Student: The target is a Knr4/Smi1-like domain-containing protein from Gammaproteobacteria.

Target sequence: MDIKLKVKELIAEGYVEGELQVDPLWYIIWEPEEIEQFNSEYQFSKYAPEFIGFGESGSNELLAVNDKGEVFTIPAIGMESQYAEKIASSIDELKQYMEKTI

Starting nanobody: QVQLVESGGGLVQAGGSLRLSCAVSGRSFVINTIGWFRQAPGKEREFVAGINEDDGSTYVADSAKGRFTISRDNAKNSVYLQMDSLKPEDTALYYCAALRFVYNVDGRLIPRPYYWGQGTQVTVSS

A model of the two together, with the target as the first chain:
């Protein structure tokens, strides 16, 4: 999965931050240049190595994908893979729940 | 979305002063703070100062203590960084940022930026 390309496409289509029609009810998409930095800072490789983070909710929930391209929420504080909850089967499906940034 | 435009950078002698300005426009539901970061050559970008847009609380990094003051003019939608007693070590590219303070995994309050300006250069000659 080329997550940097996917987030670049989302941002270009007008999905930067906005309402999300499923929990956590808000989304913020990270810039492609921030992906490696934020994954390191949240320590995904240590606490949830199956996942790559690509966004957040403005609360304790982060947005992440697995190697199948499925989309999950996962807690930033207290992160463990077992706490991930699937919210979409792909970023394309997630987009159906995302309102464009006003 | 939030747009941030910095101005006021330049060349100044050590011991001098500069005032940076950040014009803020647009909206975001996730930010609550406008602040300044800086990046010196070969170093990571570091937080300098921030001002909470709701209550006016200010945050100043230890490296800027007593020398830099952050303020806000709501009528002009602008945030200012007054830099006094400048040192060559203050030489850096200064970025305005729209951010939220969040708790990290260790429970410390840290700045989390969401939007960045293009930066303005500050050069302090010895």
């Amino acid at each position: 999965m080329d997550i940097k390309l996917k987030v670049k496409e989302l941002i270009a289509e007008g999905y930067v931050e906005g309402e999300l029609q499923v929990d956590p009810l808000w989304y913020i998409i990270w810039e492609p240049e921030e992906i490696e930095q934020f994954n390191s800072e949240y320590q995904f490789s240590k606490y949830a190595p199956e996942f790559i983070g690509f966004g957040e909710s403005g609360s304790n929930e982060l947005l992440a994908v697995n190697d199948k391209g499925e989309v999950f929420t996962i807690p930033a504080i207290g992160m463990e893979s077992q706490y991930a909850e699937k919210i979409a089967s792909s970023i394309d499906e997630l987009k159906q729940y995302m309102e464009k940034t006003i | 979305q939030v747009q941030l435009v910095e101005s006021g950078g330049g060349l100044v002698q050590a011991g001098g002063s500069l005032r940076l300005s950040c014009a803020v426009s647009g909206r975001s539901f996730v930010i609550n703070t406008i602040g300044w970061f800086r990046q010196a050559p070969g170093k990571e970008r570091e937080f300098v100062a921030g001002i909470n847009e709701d209550d006016g609380s200010t945050y100043v990094a230890d490296s800027a203590k007593g020398r830099f003051t952050i303020s806000r003019d709501n009528a002009k939608n602008s945030v200012y960084l007054q830099m006094d007693s400048l040192k060559p070590e203050d030489t850096a590219l200064y970025y305005c940022a729209a951010l939220r303070f969040v708790y990290n995994v260790d429970g410390r309050l840290i700045p989390r930026p969401y939007y960045w300006g293009q930066g303005t250069q500050v050069t302090v000659s010895s």

Tutor: Every structure and binding change here is a computational prediction, not an observation.

Student: Numbering sequentially along each chain, the first candidate is S28Y/V30Y in the nanobody's CDR1. The starting design has no reliable placement, so neither residue has known contacts. Does it attach better?

Tutor: No, it is predicted to attach less well. Its placement remains uncertain too, so contacts cannot explain the decline. We keep the starting design.

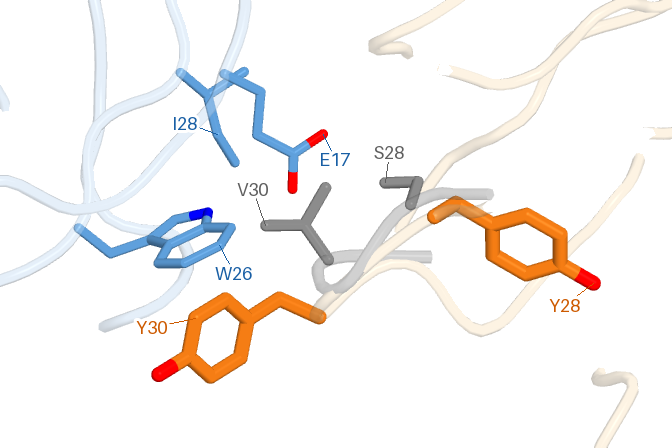
S28Y/V30Y near target E17, W26 and I28, with old side chains gray, new ones orange and target residues blue. The close-ups each come from a single predicted structure, whose polar contacts are dashed; only those that persist from model to model count as bonds in the text.

Student: Is V105Q/R112H, in CDR3, expected to increase affinity? Again, the old residues have no known partners.

Tutor: Yes, an increase is expected, and a credible complex emerges. Q105 rests against target Q43 and Y47 and hydrogen-bonds to the backbone of A76 and G78. H112 lies against the target's helical F38 and Y42 and hydrogen-bonds to E41. Glutamine's amide suits exposed backbone, and histidine suits a mixed aromatic and polar patch, though either mutation could drive the gain. This becomes the working design.

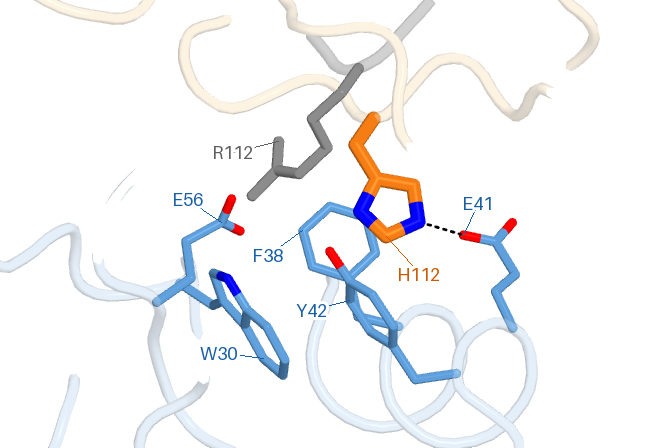
R112H beside target W30, F38, E41, Y42 and E56.

Student: S28Y/H112M replaces that histidine and a serine that hydrogen-bonds to target E17. Better, worse or a tie?

Tutor: Worse, by prediction, and the binder can no longer be placed reliably. Methionine lacks histidine's ring and hydrogen-bonding nitrogens, while tyrosine may be too long to copy the serine's bond. Either could be responsible.

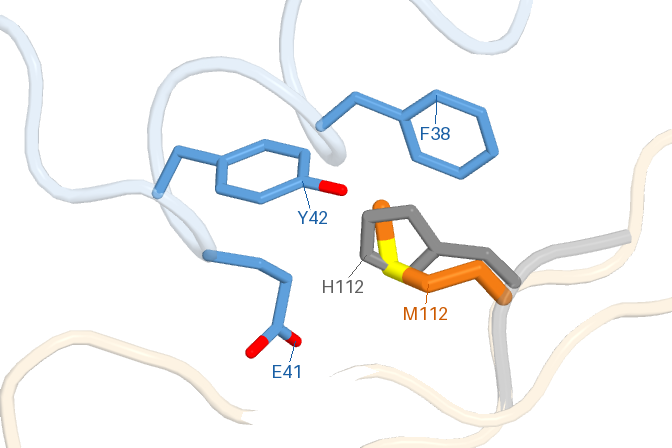
H112M beside target F38, E41 and Y42.

Student: V30S/H112R restores the arginine and changes a valine that sits against target W26 and I28. Does the binder attach better?

Tutor: No, it is predicted to attach far less well, with no dependable arrangement. Serine offers little to those hydrophobic strand residues, and arginine may fit the histidine's site poorly despite the acids nearby. Their effects cannot be separated here.

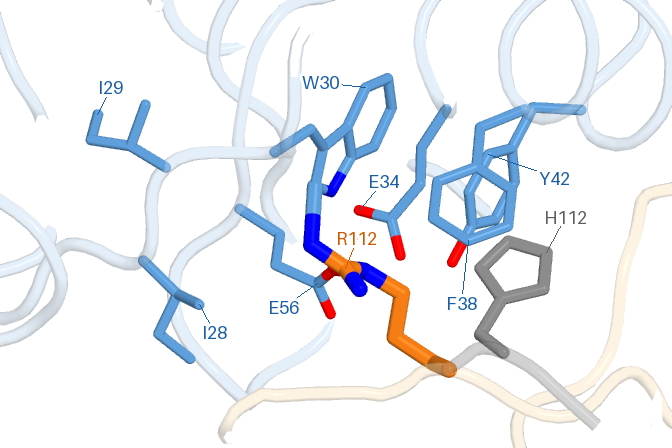
H112R amid target I28, W30, E34, F38, Y42 and E56.

Student: In CDR3, Y103 only grazes target Y42 and I77, while Y115 contacts V16 and hydrogen-bonds to E17. Should Y103V/Y115S increase affinity?

Tutor: No, a decrease is expected, and the placement becomes doubtful. Serine keeps a hydroxyl but lacks tyrosine's reach and surface, making Y115S a plausible culprit. Y103 might also support the loop's shape.

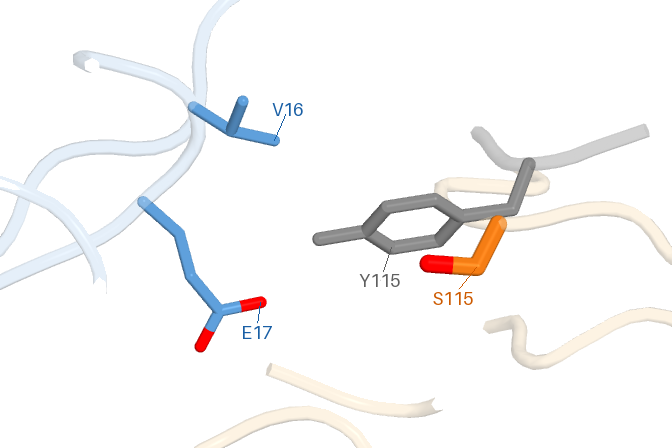
Y115S beside target V16 and E17.

Student: The binder's Y114 touches target I28, W30 and E56, hydrogen-bonding to the last. How would you rate Y114W?

Tutor: Worse in the prediction, with no trustworthy complex. This single mutation suggests that a larger ring is unwelcome here, perhaps because it crowds the site or gives up the hydroxyl that bonds to E56.

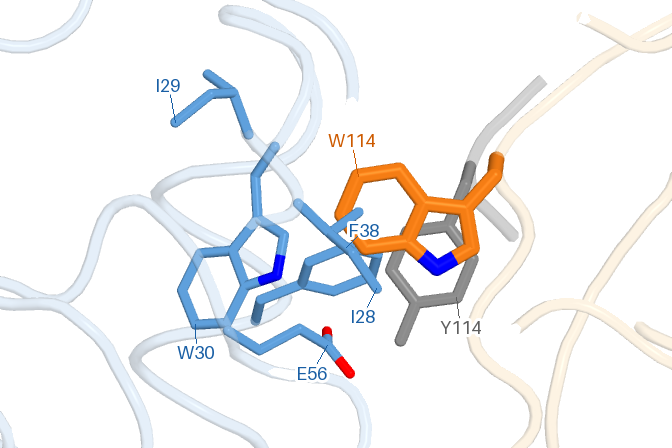
Y114W among target I28, I29, W30, F38 and E56.

Student: F29L/H112R changes the CDR1 phenylalanine lying against target W26 and the histidine at F38, E41 and Y42. Does it attach better?

Tutor: No, weaker attachment is predicted, and the binder's position is unresolved. H112R recurs in weaker candidates, which casts suspicion on it, but leucine could also fit W26 less well.

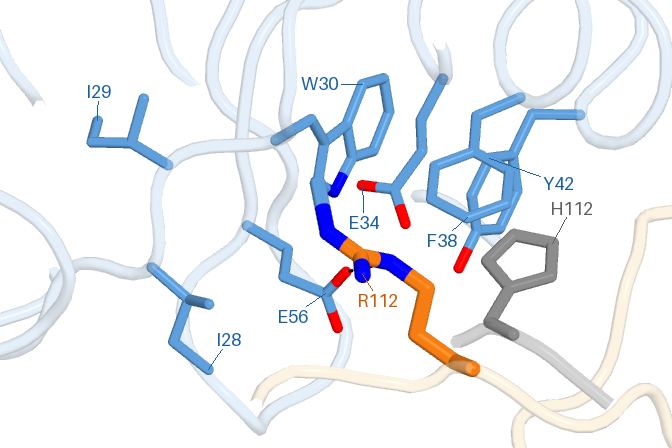
H112R near target I28, W30, E34, F38, Y42 and E56.

Student: Is an affinity increase expected from S28E/F29W, at the residues meeting target E17 and W26 respectively?

Tutor: No, a large decrease is expected, without a reliable placement. Glutamate would put a negative charge beside E17, where serine offers a hydrogen bond. Tryptophan's bulk may add to the trouble.

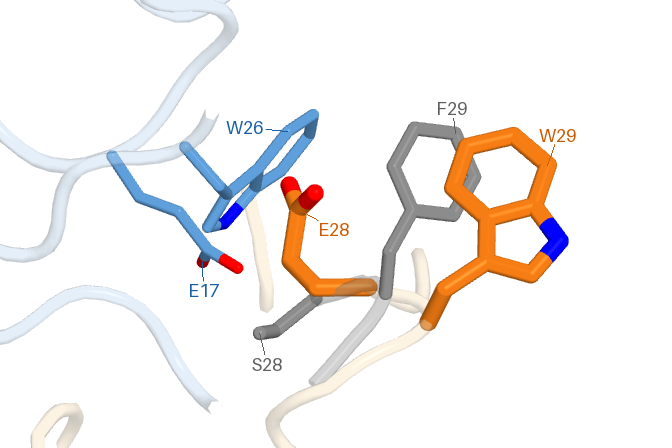
S28E/F29W beside target E17 and W26.

Student: N52, in CDR2, has no lasting target contact, and I110, in CDR3, leans on target E41. Is N52D/I110Y better, worse or tied?

Tutor: Better, as modelled, so both mutations join the working design. D52 still has no consistent partner, and Y110 still leans on E41. Nearby, the binder's N104 gains a hydrogen bond to E41's backbone, while Q105 leaves target Q43 and the A76 backbone and settles against I77 and G78. The benefit may come from reseating CDR3, but neither mutation can claim it alone.

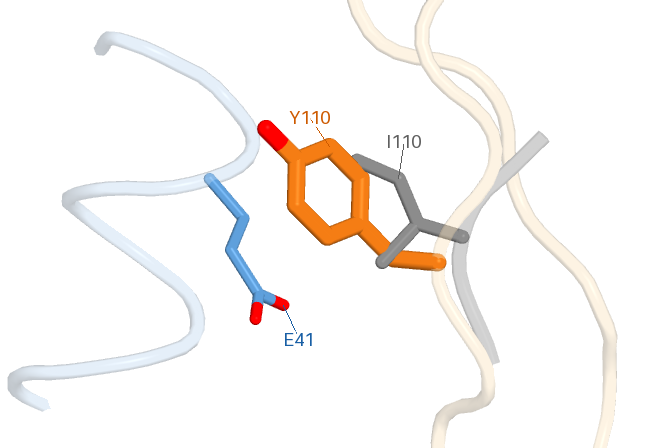
I110Y beside target E41.

Student: S28R/V102M changes the serine bonded to target E17 and a CDR3 valine touching target Y42. Does it attach better?

Tutor: No, it is predicted to attach much less well, and the arrangement is uncertain. Arginine might seem a natural partner for E17, but both replacements are longer and may not fit.

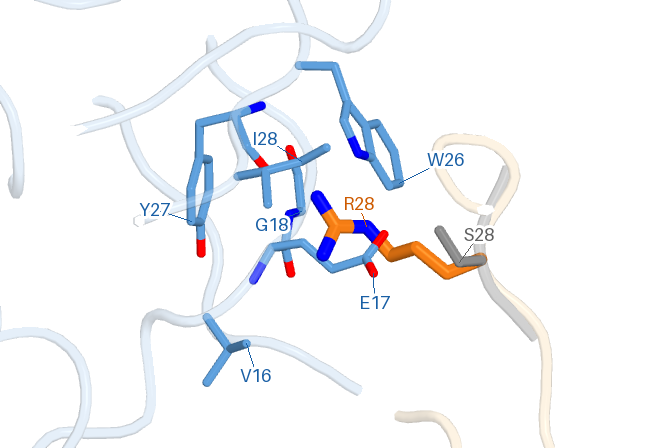
S28R, with the variant laid onto the earlier design's pose, near target V16, E17, W26 and I28.

Student: Q105 now touches target Y47, I77 and G78 and hydrogen-bonds to the backbone of G78 and M79. H112 still meets F38, E41 and Y42. Should Q105V/H112R raise affinity?

Tutor: No, a steep drop is expected, with no convincing placement. This undoes the pair of mutations that first gave a credible complex, and D52 and Y110 apparently cannot compensate.

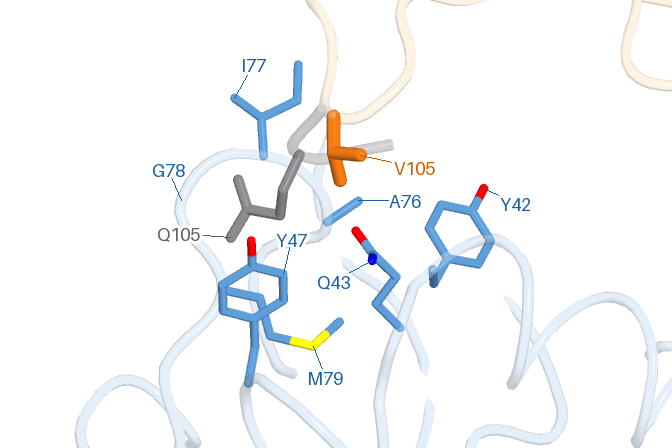
Q105V near target Y47, A76, I77, G78 and M79.

Student: What is the verdict on F29I alone, replacing the ring against target W26?

Tutor: A predicted tie. Isoleucine also rests on W26, suggesting that this contact needs hydrophobic surface more than an aromatic ring. The working design keeps F29.

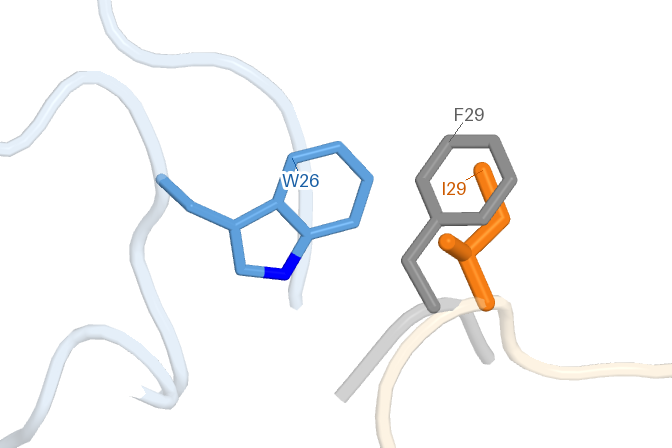
F29I beside target W26.

Student: F29L/H112R returns, now alongside D52 and Y110. The old residues still meet target W26 and the F38, E41 and Y42 patch. Does it attach better?

Tutor: No, far weaker attachment is predicted, with no settled position. Since isoleucine is tolerated at 29, H112R is the likelier cause, although leucine is shaped differently and is never tested alone.

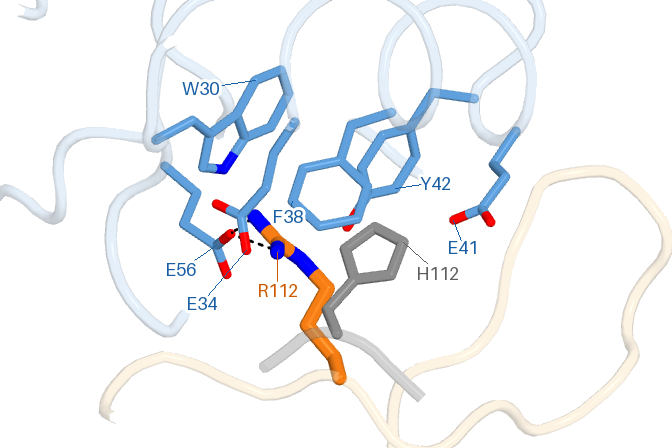
H112R near target W30, E34, F38, E41, Y42 and E56.

Student: In CDR1, I31 touches target I28. In CDR3, R100 forms a salt bridge with target E56, lies against G58 and hydrogen-bonds to its backbone. Is I31Y/R100K expected to raise affinity?

Tutor: No, a large decrease is expected, and the complex becomes uncertain. Lysine keeps the charge but lacks arginine's broad, flat tip, which can bond to several partners at once. Tyrosine could also crowd I28, so the blame is unresolved.

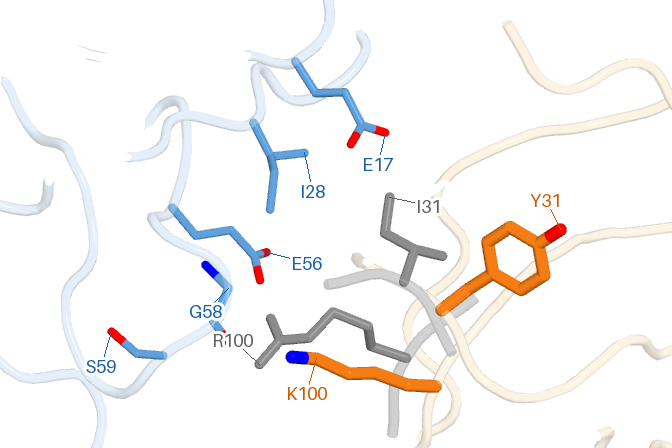
I31Y/R100K near target E17, I28, E56, G58 and S59.

Student: V30 sits against target W26, I28 and G58. Is V30T better, worse or tied?

Tutor: Worse, the prediction says. T30 keeps W26 and gains a hydrogen bond to E17, but leaves I28 and G58. CDR3 contacts change too, with V102 losing target Y42 and Q105 losing its packing on I77 and G78, despite some gains elsewhere. Threonine is nearly valine's shape, so the site probably prefers a nonpolar group.

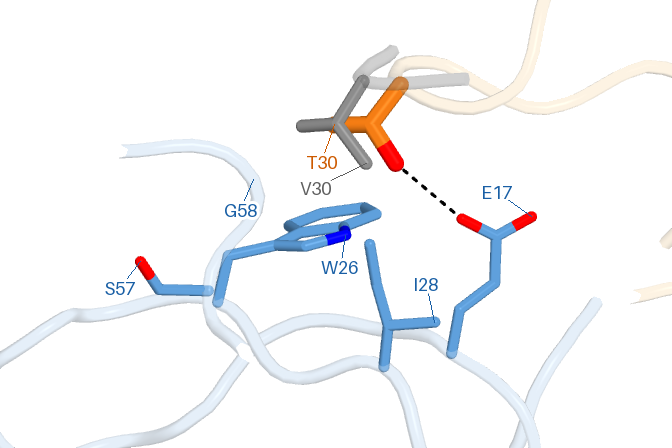
V30T among target E17, W26, I28, S57 and G58.

Student: Q105V alone removes the glutamine that touches target Y47 and bonds to the G78 and M79 backbone. Does it attach better?

Tutor: No, it is predicted to attach less well. Valine touches only target Q43, and distant contacts loosen, including the salt bridge from R100 to target E56. Glutamine thus seems to help seat the whole binder. The larger loss with Q105V/H112R suggests that histidine matters too.

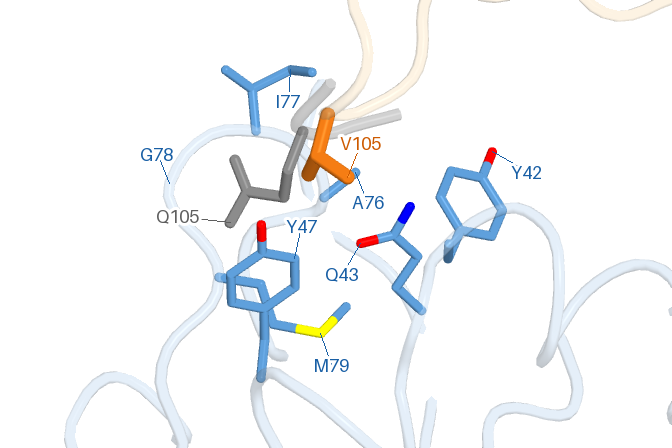
Q105V near target Q43, Y47, I77, G78 and M79.

Student: S28D/Q105R changes that glutamine and the serine bonded to target E17. Should affinity increase?

Tutor: No, a large decrease is expected. R105 keeps contact with target Y47, G78 and M79 and adds a salt bridge to E80. However, the binder shifts, D28 lands near the like charges of target E31 and E34, and both F29 and V30 lose target W26. Repulsion and lost packing plausibly outweigh the new bridge, though arginine is not tested alone.

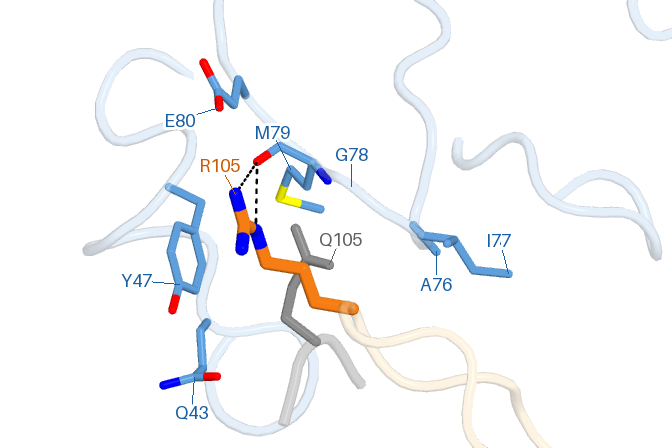
Q105R near target Y47, G78, M79 and E80.

Student: Y114 touches target I28 and E56 and hydrogen-bonds to E56. How does Y114K rate?

Tutor: Far better, by prediction, and it enters the working design. K114 lies against target V16, hydrogen-bonds to the I29 backbone and forms a salt bridge with E31. The binder's H112 gains a hydrogen bond to target E56. A slender, positive side chain seems to suit this acidic neighborhood better than either ring.

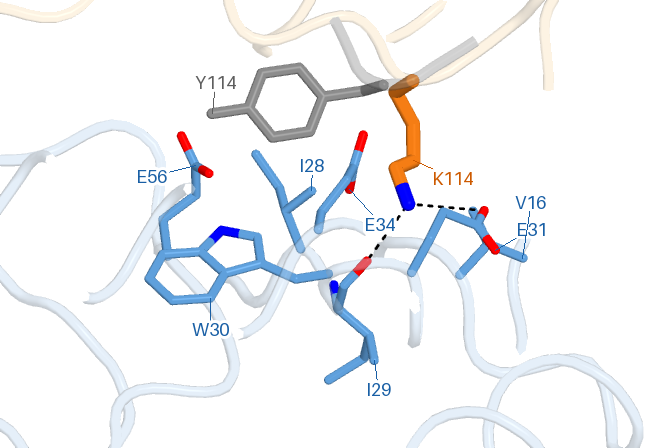
Y114K among target V16, I28, I29, E31 and E56.

Student: Which design is best overall?

Tutor: The one carrying N52D/V105Q/I110Y/R112H/Y114K. It is predicted to bind far better than the start, with a confidently modelled interface.

Final sequence: QVQLVESGGGLVQAGGSLRLSCAVSGRSFVINTIGWFRQAPGKEREFVAGIDEDDGSTYVADSAKGRFTISRDNAKNSVYLQMDSLKPEDTALYYCAALRFVYNQDGRLYPHPKYWGQGTQVTVSS

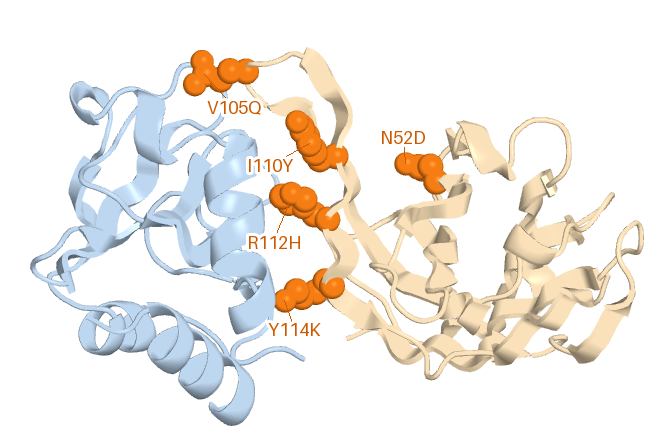
The whole final complex, with the target pale blue, the binder pale orange and side chains that differ from the start as orange spheres.

Student: What does this target want from a binder?

Tutor: The predictions favor a CDR3 that combines well-placed positive charges with polar packing. K114 pairs with target E31, and R100 with E56. H112 fits against target F38 and Y42 while bonding to E41 and E56, and glutamine at 105 reaches Y47 and I77. N104 and Y110 meet target E41, and Y115 covers V16 and E17.

In CDR1, they favor a small hydrogen-bonding serine at 28 for target E17, and hydrophobic residues at 29 to 31 over W26 and I28, with phenylalanine or isoleucine acceptable at 29.

They disfavor threonine at 30, valine at 105 and tryptophan at 114. On evidence from paired mutations, they also argue against acidic or bulky residues at 28 and arginine or methionine at 112. Positive charge appears to help this acidic target only where the side chain fits and the surrounding packing survives.